The target is an HNH domain-containing protein: MPFTETHAAKQLRKQTRREYREQNLPCWLCAQPIDYLAPPNTPNALDIDHAISTKQRPDLELDPTNFRPAHVSCNRARKDNPPHPPLGQNSRRW

The starting nanobody, numbered sequentially along its chain: QVQLQESGGGLVQAGGSLRLSCAASGNISSLYWSGWYRQAPGKEREFVAGIVGDNINYADSVKGRFTISRDNAKNTVYLQMNSLKPEDTAVYYCAAIDFLLARLYWGQGTQVTVSS

In silico complex, binder last:
């Protein structure tokens, strides 16, 4: 399992948080607003999630195209359900 | 570019029903649905119903009255609104997200007016 605590990784997560907050992106798991001003690790705060889990694709752990905005609470409740597919003719709910 | 187009709004008496549609077109291959939001005059836009993967969520004020659904083949999301109340009067917007661009897209809105 790749594990990265580098300065660059921390800066990437900070930049991602800023971008999500600037666009006021909602939780990708429940579609409800994220409280970008909430204290860290509280239920309604942002927790950056992965579209493809790090178990499946450890090489994408720090790939920003694999990042998603989620509530802390939604991310903790997630049971590795696959994300819904993007729009298009080949989309499936699961 | 991405276009989201709402339809199905109008004037309806309290207790009535309407069905809203939102069709996505353009460069949509990386878009995900967010759901439906609404904005009443003088108020902020508020969440109504979301559809993300398997998960469907509703604002408390519409639970049991509104139903969100999607037709993947038509790139369309729907909002069935039953037992409408004057408090549901608002412009209704659908939304979709491109996570690669960190960008939220909105439709132009469709007016729903519920008279007593």
């Amino acid at each position: 399992m790749p594990f990265t605590e580098t300065h660059a990784a921390k800066q990437l997560r900070k930049q991602t948080r800023r971008e999500y907050r600037e666009q006021n992106l909602p939780c990708w798991l429940c579609a409800q607003p994220i409280d970008y001003l909430a204290p860290p690790n509280t239920p309604n705060a942002l927790d950056i999630d992965h579209a493809i889990s790090t178990k499946q694709r450890p090489d994408l752990e720090l790939d920003p195209t694999n990042f998603r905005p989620a509530h802390v609470s939604c991310n903790r409740a997630r049971k590795d359900n696959p994300p819904h597919p993007p729009l298009g003719q080949n989309s499936r709910r699961w | 570019q991405v276009q989201l187009q709402e339809s199905g709004g109008g004037l309806v008496q309290a207790g009535g029903s309407l069905r809203l549609s939102c069709a996505a077109s353009g460069n949509i291959s990386s878009l995900y649905w967010s759901g439906w939001y609404r904005q009443a005059p003088g108020k902020e836009r508020e969440f109504v119903a979301g559809i993300v993967g398997d998960n469907i969520n509703y604002a408390d004020s519409v639970k049991g009255r509104f139903t969100i659904s999607r037709d993947n083949a038509k790139n369309t999301v729907y909002l069935q609104m039953n037992s409408l109340k004057p408090e549901d009067t608002a412009v209704y917007y659908c939304a979709a997200i491109d996570f690669l661009l960190a960008r939220l897209y909105w439709g132009q809105g469709t007016q729903v007016t519920v008279s007593s």

All structures and binding effects described here come from computation, and none has been measured at the bench.

## Mutant 1: I28T and V52T

The binder's Ile28, in CDR1, grazes target Leu87, while Val52, in CDR2, rests against target Trp28 and Ala31. Predicted binding is much weaker than for the starting design, which remains the incumbent. No reliable pose emerges. Threonine resembles valine in shape, but its hydroxyl may suit that nonpolar patch poorly.

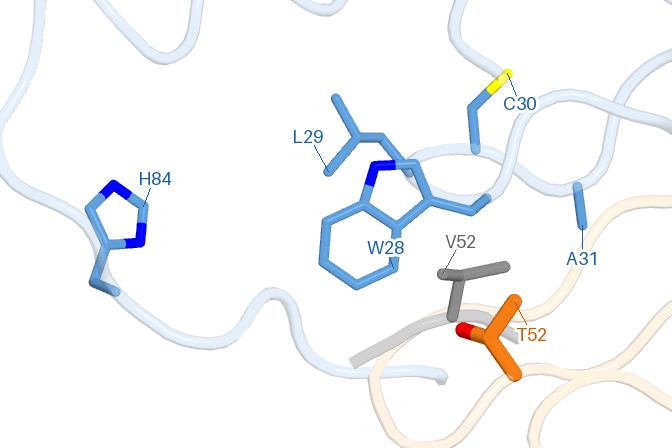
V52T near target Trp28 and Ala31, with the old side chain gray, the new one orange and target residues blue. In every panel, a dashed line is a polar contact in that particular model; a bond that most other predictions lack is treated as absent in the text.

## Mutant 2: V52G and G53T

Val52 is replaced along with its neighbor Gly53, which skims target His84 and Arg93. The mutant is a much poorer predicted binder and cannot be placed with confidence. Glycine offers no side chain to cover target Trp28, although threonine could also strain the loop.

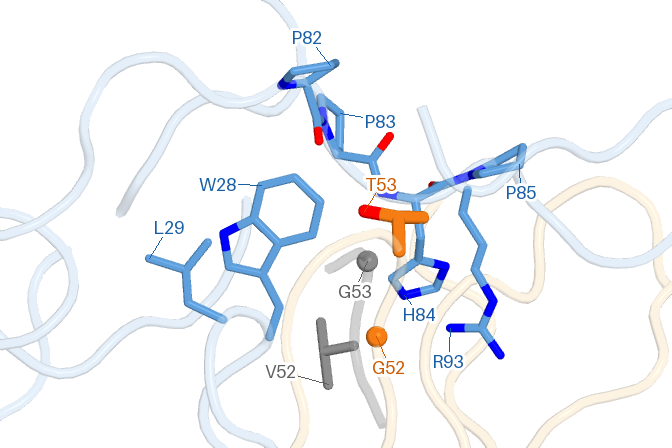
V52G and G53T overlaid on the earlier pose, near target Trp28, His84 and Arg93.

## Mutant 3: S30T and F99L

Ser30, in CDR1, has no consistent contact, whereas Phe99, in CDR3, lies against target Trp28, Arg68 and Pro69. Predicted binding is weaker. With no dependable pose, neither replacement can be singled out.

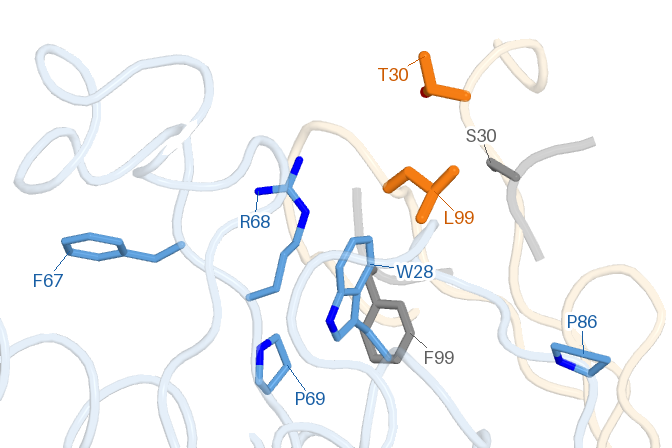
F99L and S30T with target Trp28, Arg68 and Pro69.

## Mutant 4: S29T and L104F

Ser29 brushes target Pro86 and Leu87, and Leu104, in CDR3, leans on target Pro26. This pair makes a poorer predicted binder. Its placement is uncertain, but a rigid ring may fit badly beside the proline.

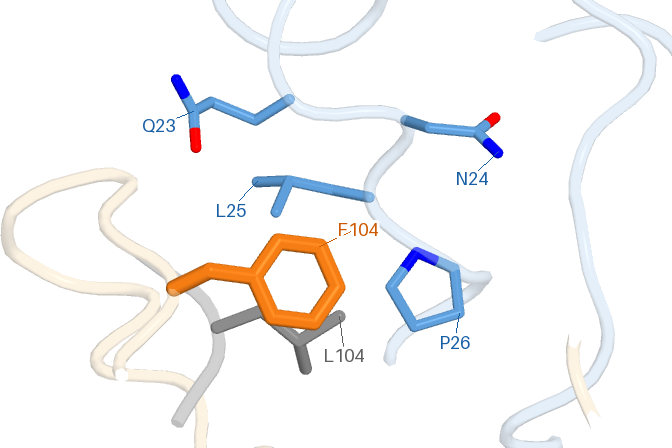
L104F beside target Leu25 and Pro26.

## Mutant 5: I51Y and V52Y

Ile51 only grazes target Ala31, which Val52 contacts along with target Trp28. With tyrosine at both positions, predicted binding is weaker and no trustworthy pose appears. Adjacent large rings may crowd CDR2 or the interface.

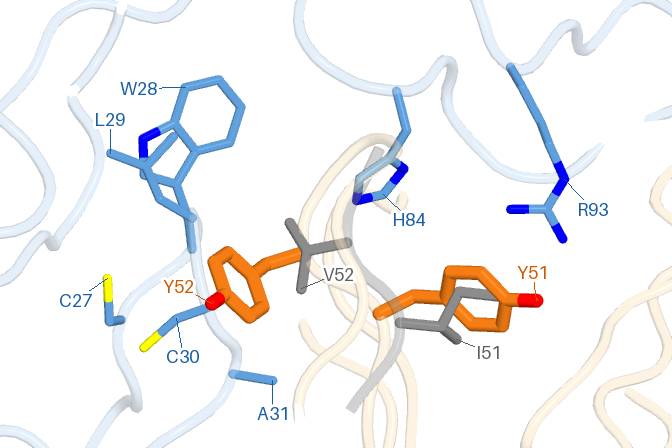
V52Y and I51Y overlaid on the earlier pose, near target Trp28 and Ala31.

## Mutant 6: L31K and I51V

Leu31 lies against target Leu87, and their backbones share a hydrogen bond; Ile51 has just its light touch on target Ala31. The result is a much poorer predicted binder, with no reliable pose. Putting a charge into a leucine-to-leucine contact is the likelier cause.

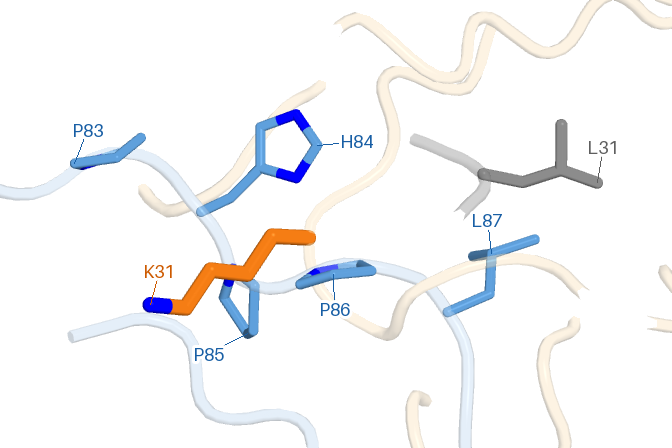
L31K overlaid on the earlier pose, near target Pro86 and Leu87.

## Mutant 7: W33F and F99W

Trp33, in CDR1, has no lasting contact here, while Phe99 meets target Trp28, Arg68 and Pro69. Predicted binding is far weaker, and the complex cannot be modelled confidently. Both positions stay aromatic, so ring size or hydrogen bonding may matter.

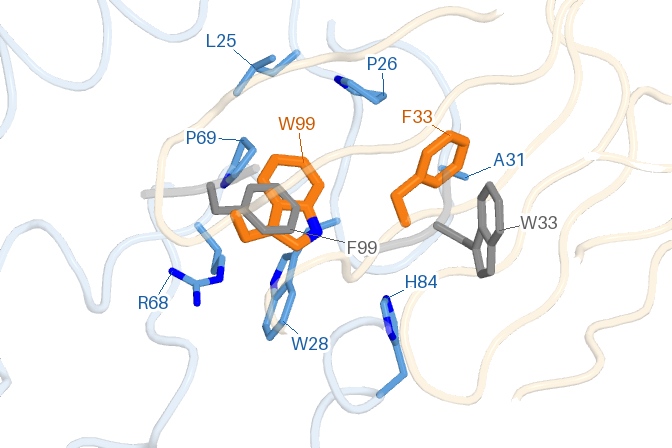
F99W and W33F overlaid on the earlier pose, near target Trp28, Arg68 and Pro69.

## Mutant 8: I28S and L104M

Ile28 makes marginal contact with target Leu87, and Leu104 sits on target Pro26. Predicted binding is stronger, and this mutant becomes the incumbent.

Ser28 has no regular partner, but Met104 contacts target Leu25 and forms a backbone hydrogen bond with target Gln23. The binder resettles: Tyr32 reaches target Trp28, and Trp33 meets target Pro26 and hydrogen-bonds to the backbone of target Ala31. Asn57 stops leaning on target Cys30. Flexible methionine may permit this seating, though I28S could contribute.

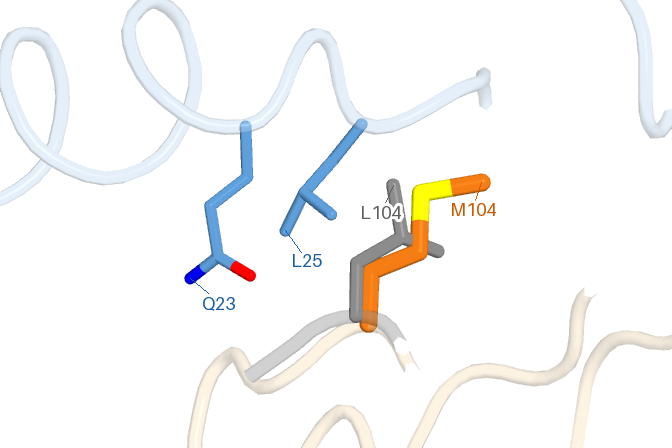
L104M with target Gln23 and Leu25, the old binder overlaid on the new pose.

## Mutant 9: I56T and M104R

Ile56, in CDR2, has no stable contact; Met104 engages target Gln23 and Leu25. Against the new incumbent, predicted binding is much weaker, with no credible pose. Arginine is also long and flexible, but its charge probably suits the nonpolar Leu25 and Pro26 poorly.

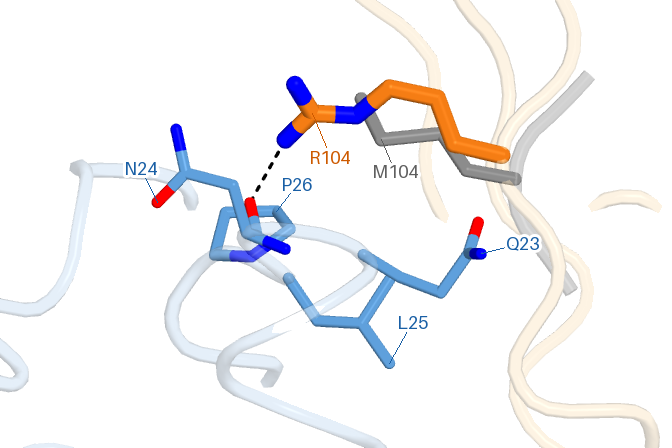
M104R near target Gln23, Leu25 and Pro26.

## Mutant 10: L100I and R103K

In CDR3, Leu100 rests on target Thr65 and Arg103 skims target Gln23. These conservative replacements give a better predicted binder, which takes over as incumbent. Ile100 and Lys103 keep the same partners, while the binder moves and loses hydrogen bonds from Asn57 to target Gln32 and from Ala102 to target Gln23. The contacts do not explain the gain.

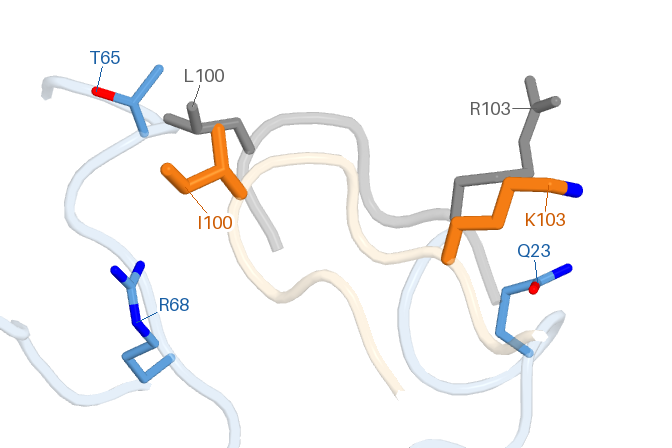
L100I and R103K with target Thr65 and Gln23.

## Mutant 11: W33F and G53D

Trp33 now touches target Pro26 and Ala31 and hydrogen-bonds to the latter's backbone; Gly53 has no persistent contact. Predicted binding is much weaker.

Phe33 retains only the nonpolar contact with Ala31, and Asp53 brushes target Trp28 and Ser91. In the altered pose, Phe47 and Val52 also lose contacts. Phenylalanine is smaller and lacks tryptophan's ring NH, which plausibly accounts for the loss.

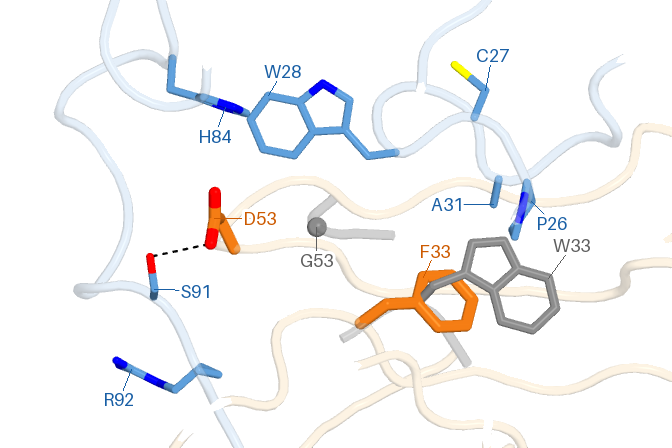
W33F and G53D with target Pro26, Trp28, Ala31 and Ser91.

## Mutant 12: G53D and I97A

Gly53 again starts without a regular partner, and Ile97, in CDR3, presses against target Leu25 and Pro26. This time predicted binding is stronger, and both replacements enter the incumbent.

Asp53 makes no lasting contact, and Ala97 keeps only Pro26. As the binder repositions, Tyr32 gains contacts with target Pro26 and Pro69 and a hydrogen bond to the Pro26 backbone, while Phe47 and Val52 shed some contacts. The smaller alanine may make room for this. Since G53D is tolerated here, W33F looks responsible for mutant 11's decline.

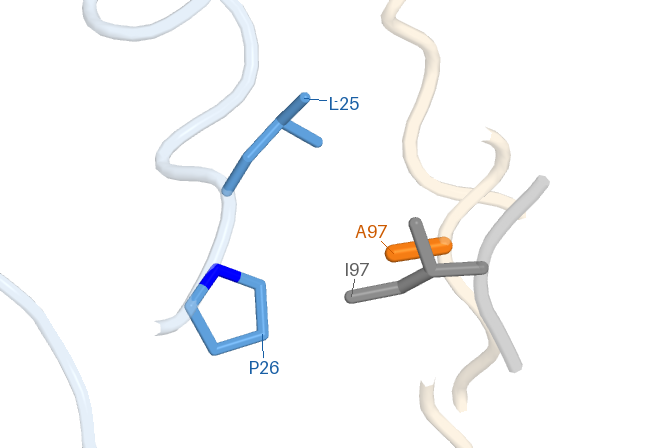
I97A beside target Leu25 and Pro26.

## Mutant 13: I51V and D53N

Ile51 lightly touches target Ala31, and Asp53 has no consistent partner. Predicted binding is essentially unchanged, so the incumbent stays. Val51 keeps the light touch and Asn53 grazes target Arg93. The charge at 53 seems dispensable, and tolerance of I51V points toward L31K as the problem in mutant 6.

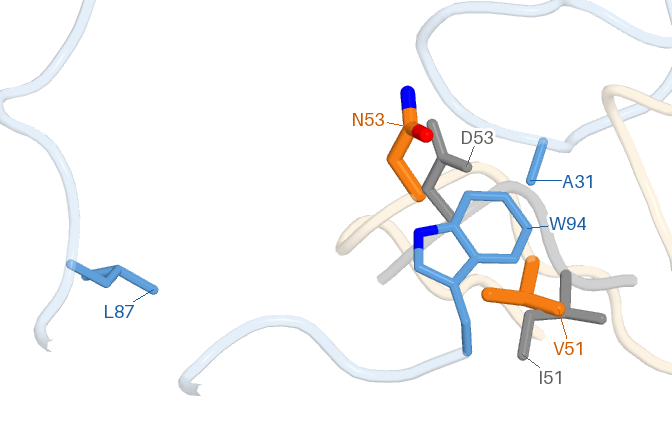
D53N and I51V with target Ala31, Leu87 and Trp94.

## Mutant 14: F99V and K103R

Phe99 by now rests only on target Arg68, while Lys103 skims target Gln23 and Leu25. The mutant is neither a better nor a poorer predicted binder, and is not kept. Both new residues preserve those contacts, suggesting that this pose needs no ring at 99.

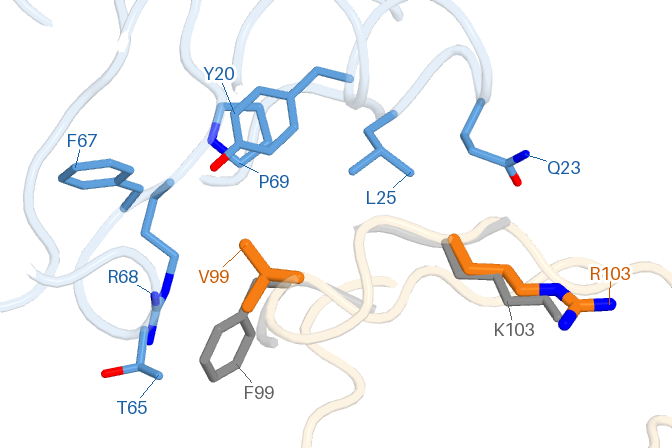
F99V and K103R with target Arg68, Gln23 and Leu25.

## Mutant 15: D54Q and K103L

Asp54, in CDR2, lacks a steady partner, and Lys103 lies at the fringe of target Gln23 and Leu25. Predicted binding stays about level, leaving the incumbent in place. The binder adjusts and Leu103 settles against target Gln23, while Gln54 remains unengaged. Neither charge appears essential.

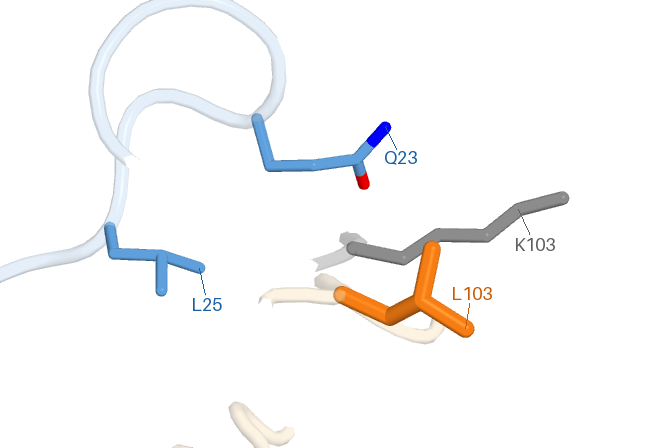
K103L near target Gln23 and Leu25.

## Mutant 16: G50A and N57L

In CDR2, Gly50 grazes target Ala31. Asn57 hydrogen-bonds to the backbone of target Cys30 and to target Gln32, against which it also lies. The mutant is a far poorer predicted binder.

Ala50 still grazes Ala31, but Leu57 merely rests on Cys30. The binder moves, pulling Tyr32 off target Pro26 and Trp28, and new framework contacts with target Trp94 do not compensate. Leucine's inability to form asparagine's hydrogen bonds is a likely cause, though Ala50 may add crowding.

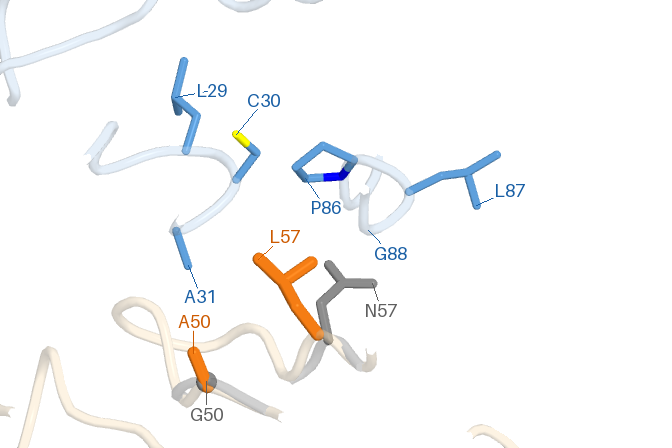
N57L and G50A near target Cys30 and Ala31, the old binder overlaid on the new pose.

## Mutant 17: V52I and D98E

Val52 covers target Trp28 and Ala31, and Asp98, in CDR3, brushes target Leu25. Lengthening each by one carbon makes predicted binding weaker. Both keep their partners, but the binder tilts into a pose where Phe99 gains target Trp28 and Pro69 while Tyr32 loses Pro69. The extra bulk may disturb a close fit, though the contacts leave the cause unclear.

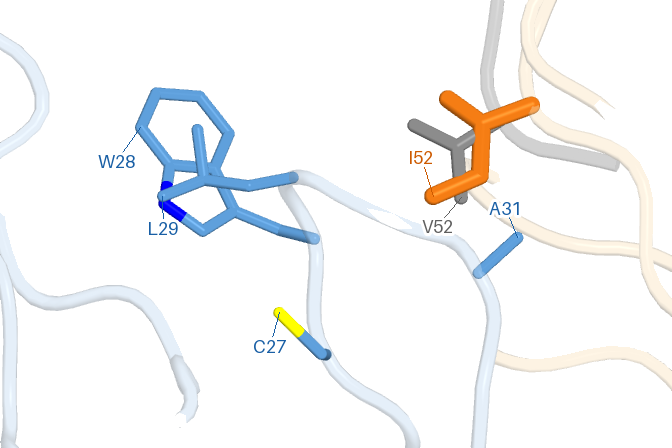
V52I against target Trp28 and Ala31.

## Mutant 18: G50R and I51L

Gly50 and Ile51 both sit at the edge of target Ala31. Predicted binding is much weaker, and no dependable pose is found. There is probably too little room for arginine where glycine stood.

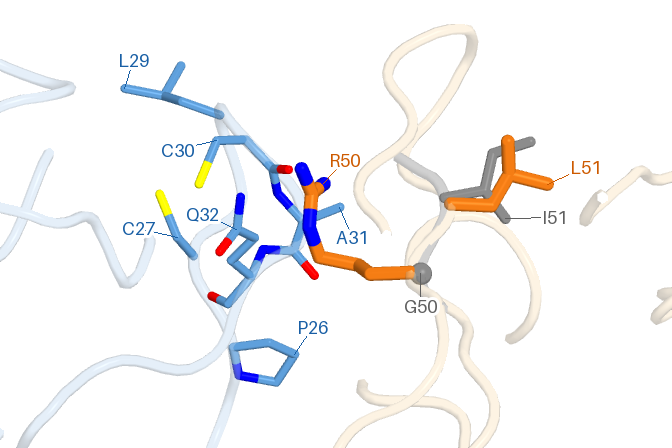
G50R and I51L overlaid on the earlier pose, near target Cys30, Ala31 and Gln32.

## What the target wants

The best design is mutant 12, carrying I28S, G53D, I97A, L100I, K103 in place of the original arginine (R103K) and L104M. It is a far better predicted binder than the start, with a confidently modelled interface: QVQLQESGGGLVQAGGSLRLSCAASGNSSSLYWSGWYRQAPGKEREFVAGIVDDNINYADSVKGRFTISRDNAKNTVYLQMNSLKPEDTAVYYCAAADFILAKMYWGQGTQVTVSS

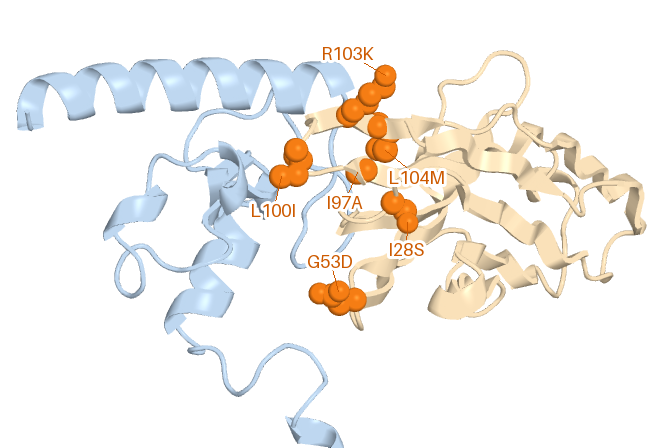
The whole final complex, with the target pale blue, the binder pale orange and side chains that differ from the start as orange spheres.

The predictions favor a binder that grips the target loop from Leu25 to Pro33. Tyr32 and Trp33 supply aromatic surface around target Pro26 and hydrogen bonds to the loop's backbone. Val52 covers target Trp28 and Ala31, Asn55 and Asn57 add polar links to the backbone, and Phe47 meets target Gln32 and Pro33.

In CDR3, they favor small Ala97 and flexible, nonpolar Met104 against target Pro26, with nonpolar residues at 99, 100 and 102 facing target Arg68, Thr65 and Tyr20, respectively. Binder positions 53, 54 and 103 appear more forgiving.

They disfavor phenylalanine at 33, leucine at 57, anything larger than glycine at 50, departures from valine at 52, lysine at 31, and arginine or phenylalanine at 104. Because every replacement was tried with a partner, these individual preferences remain inferences.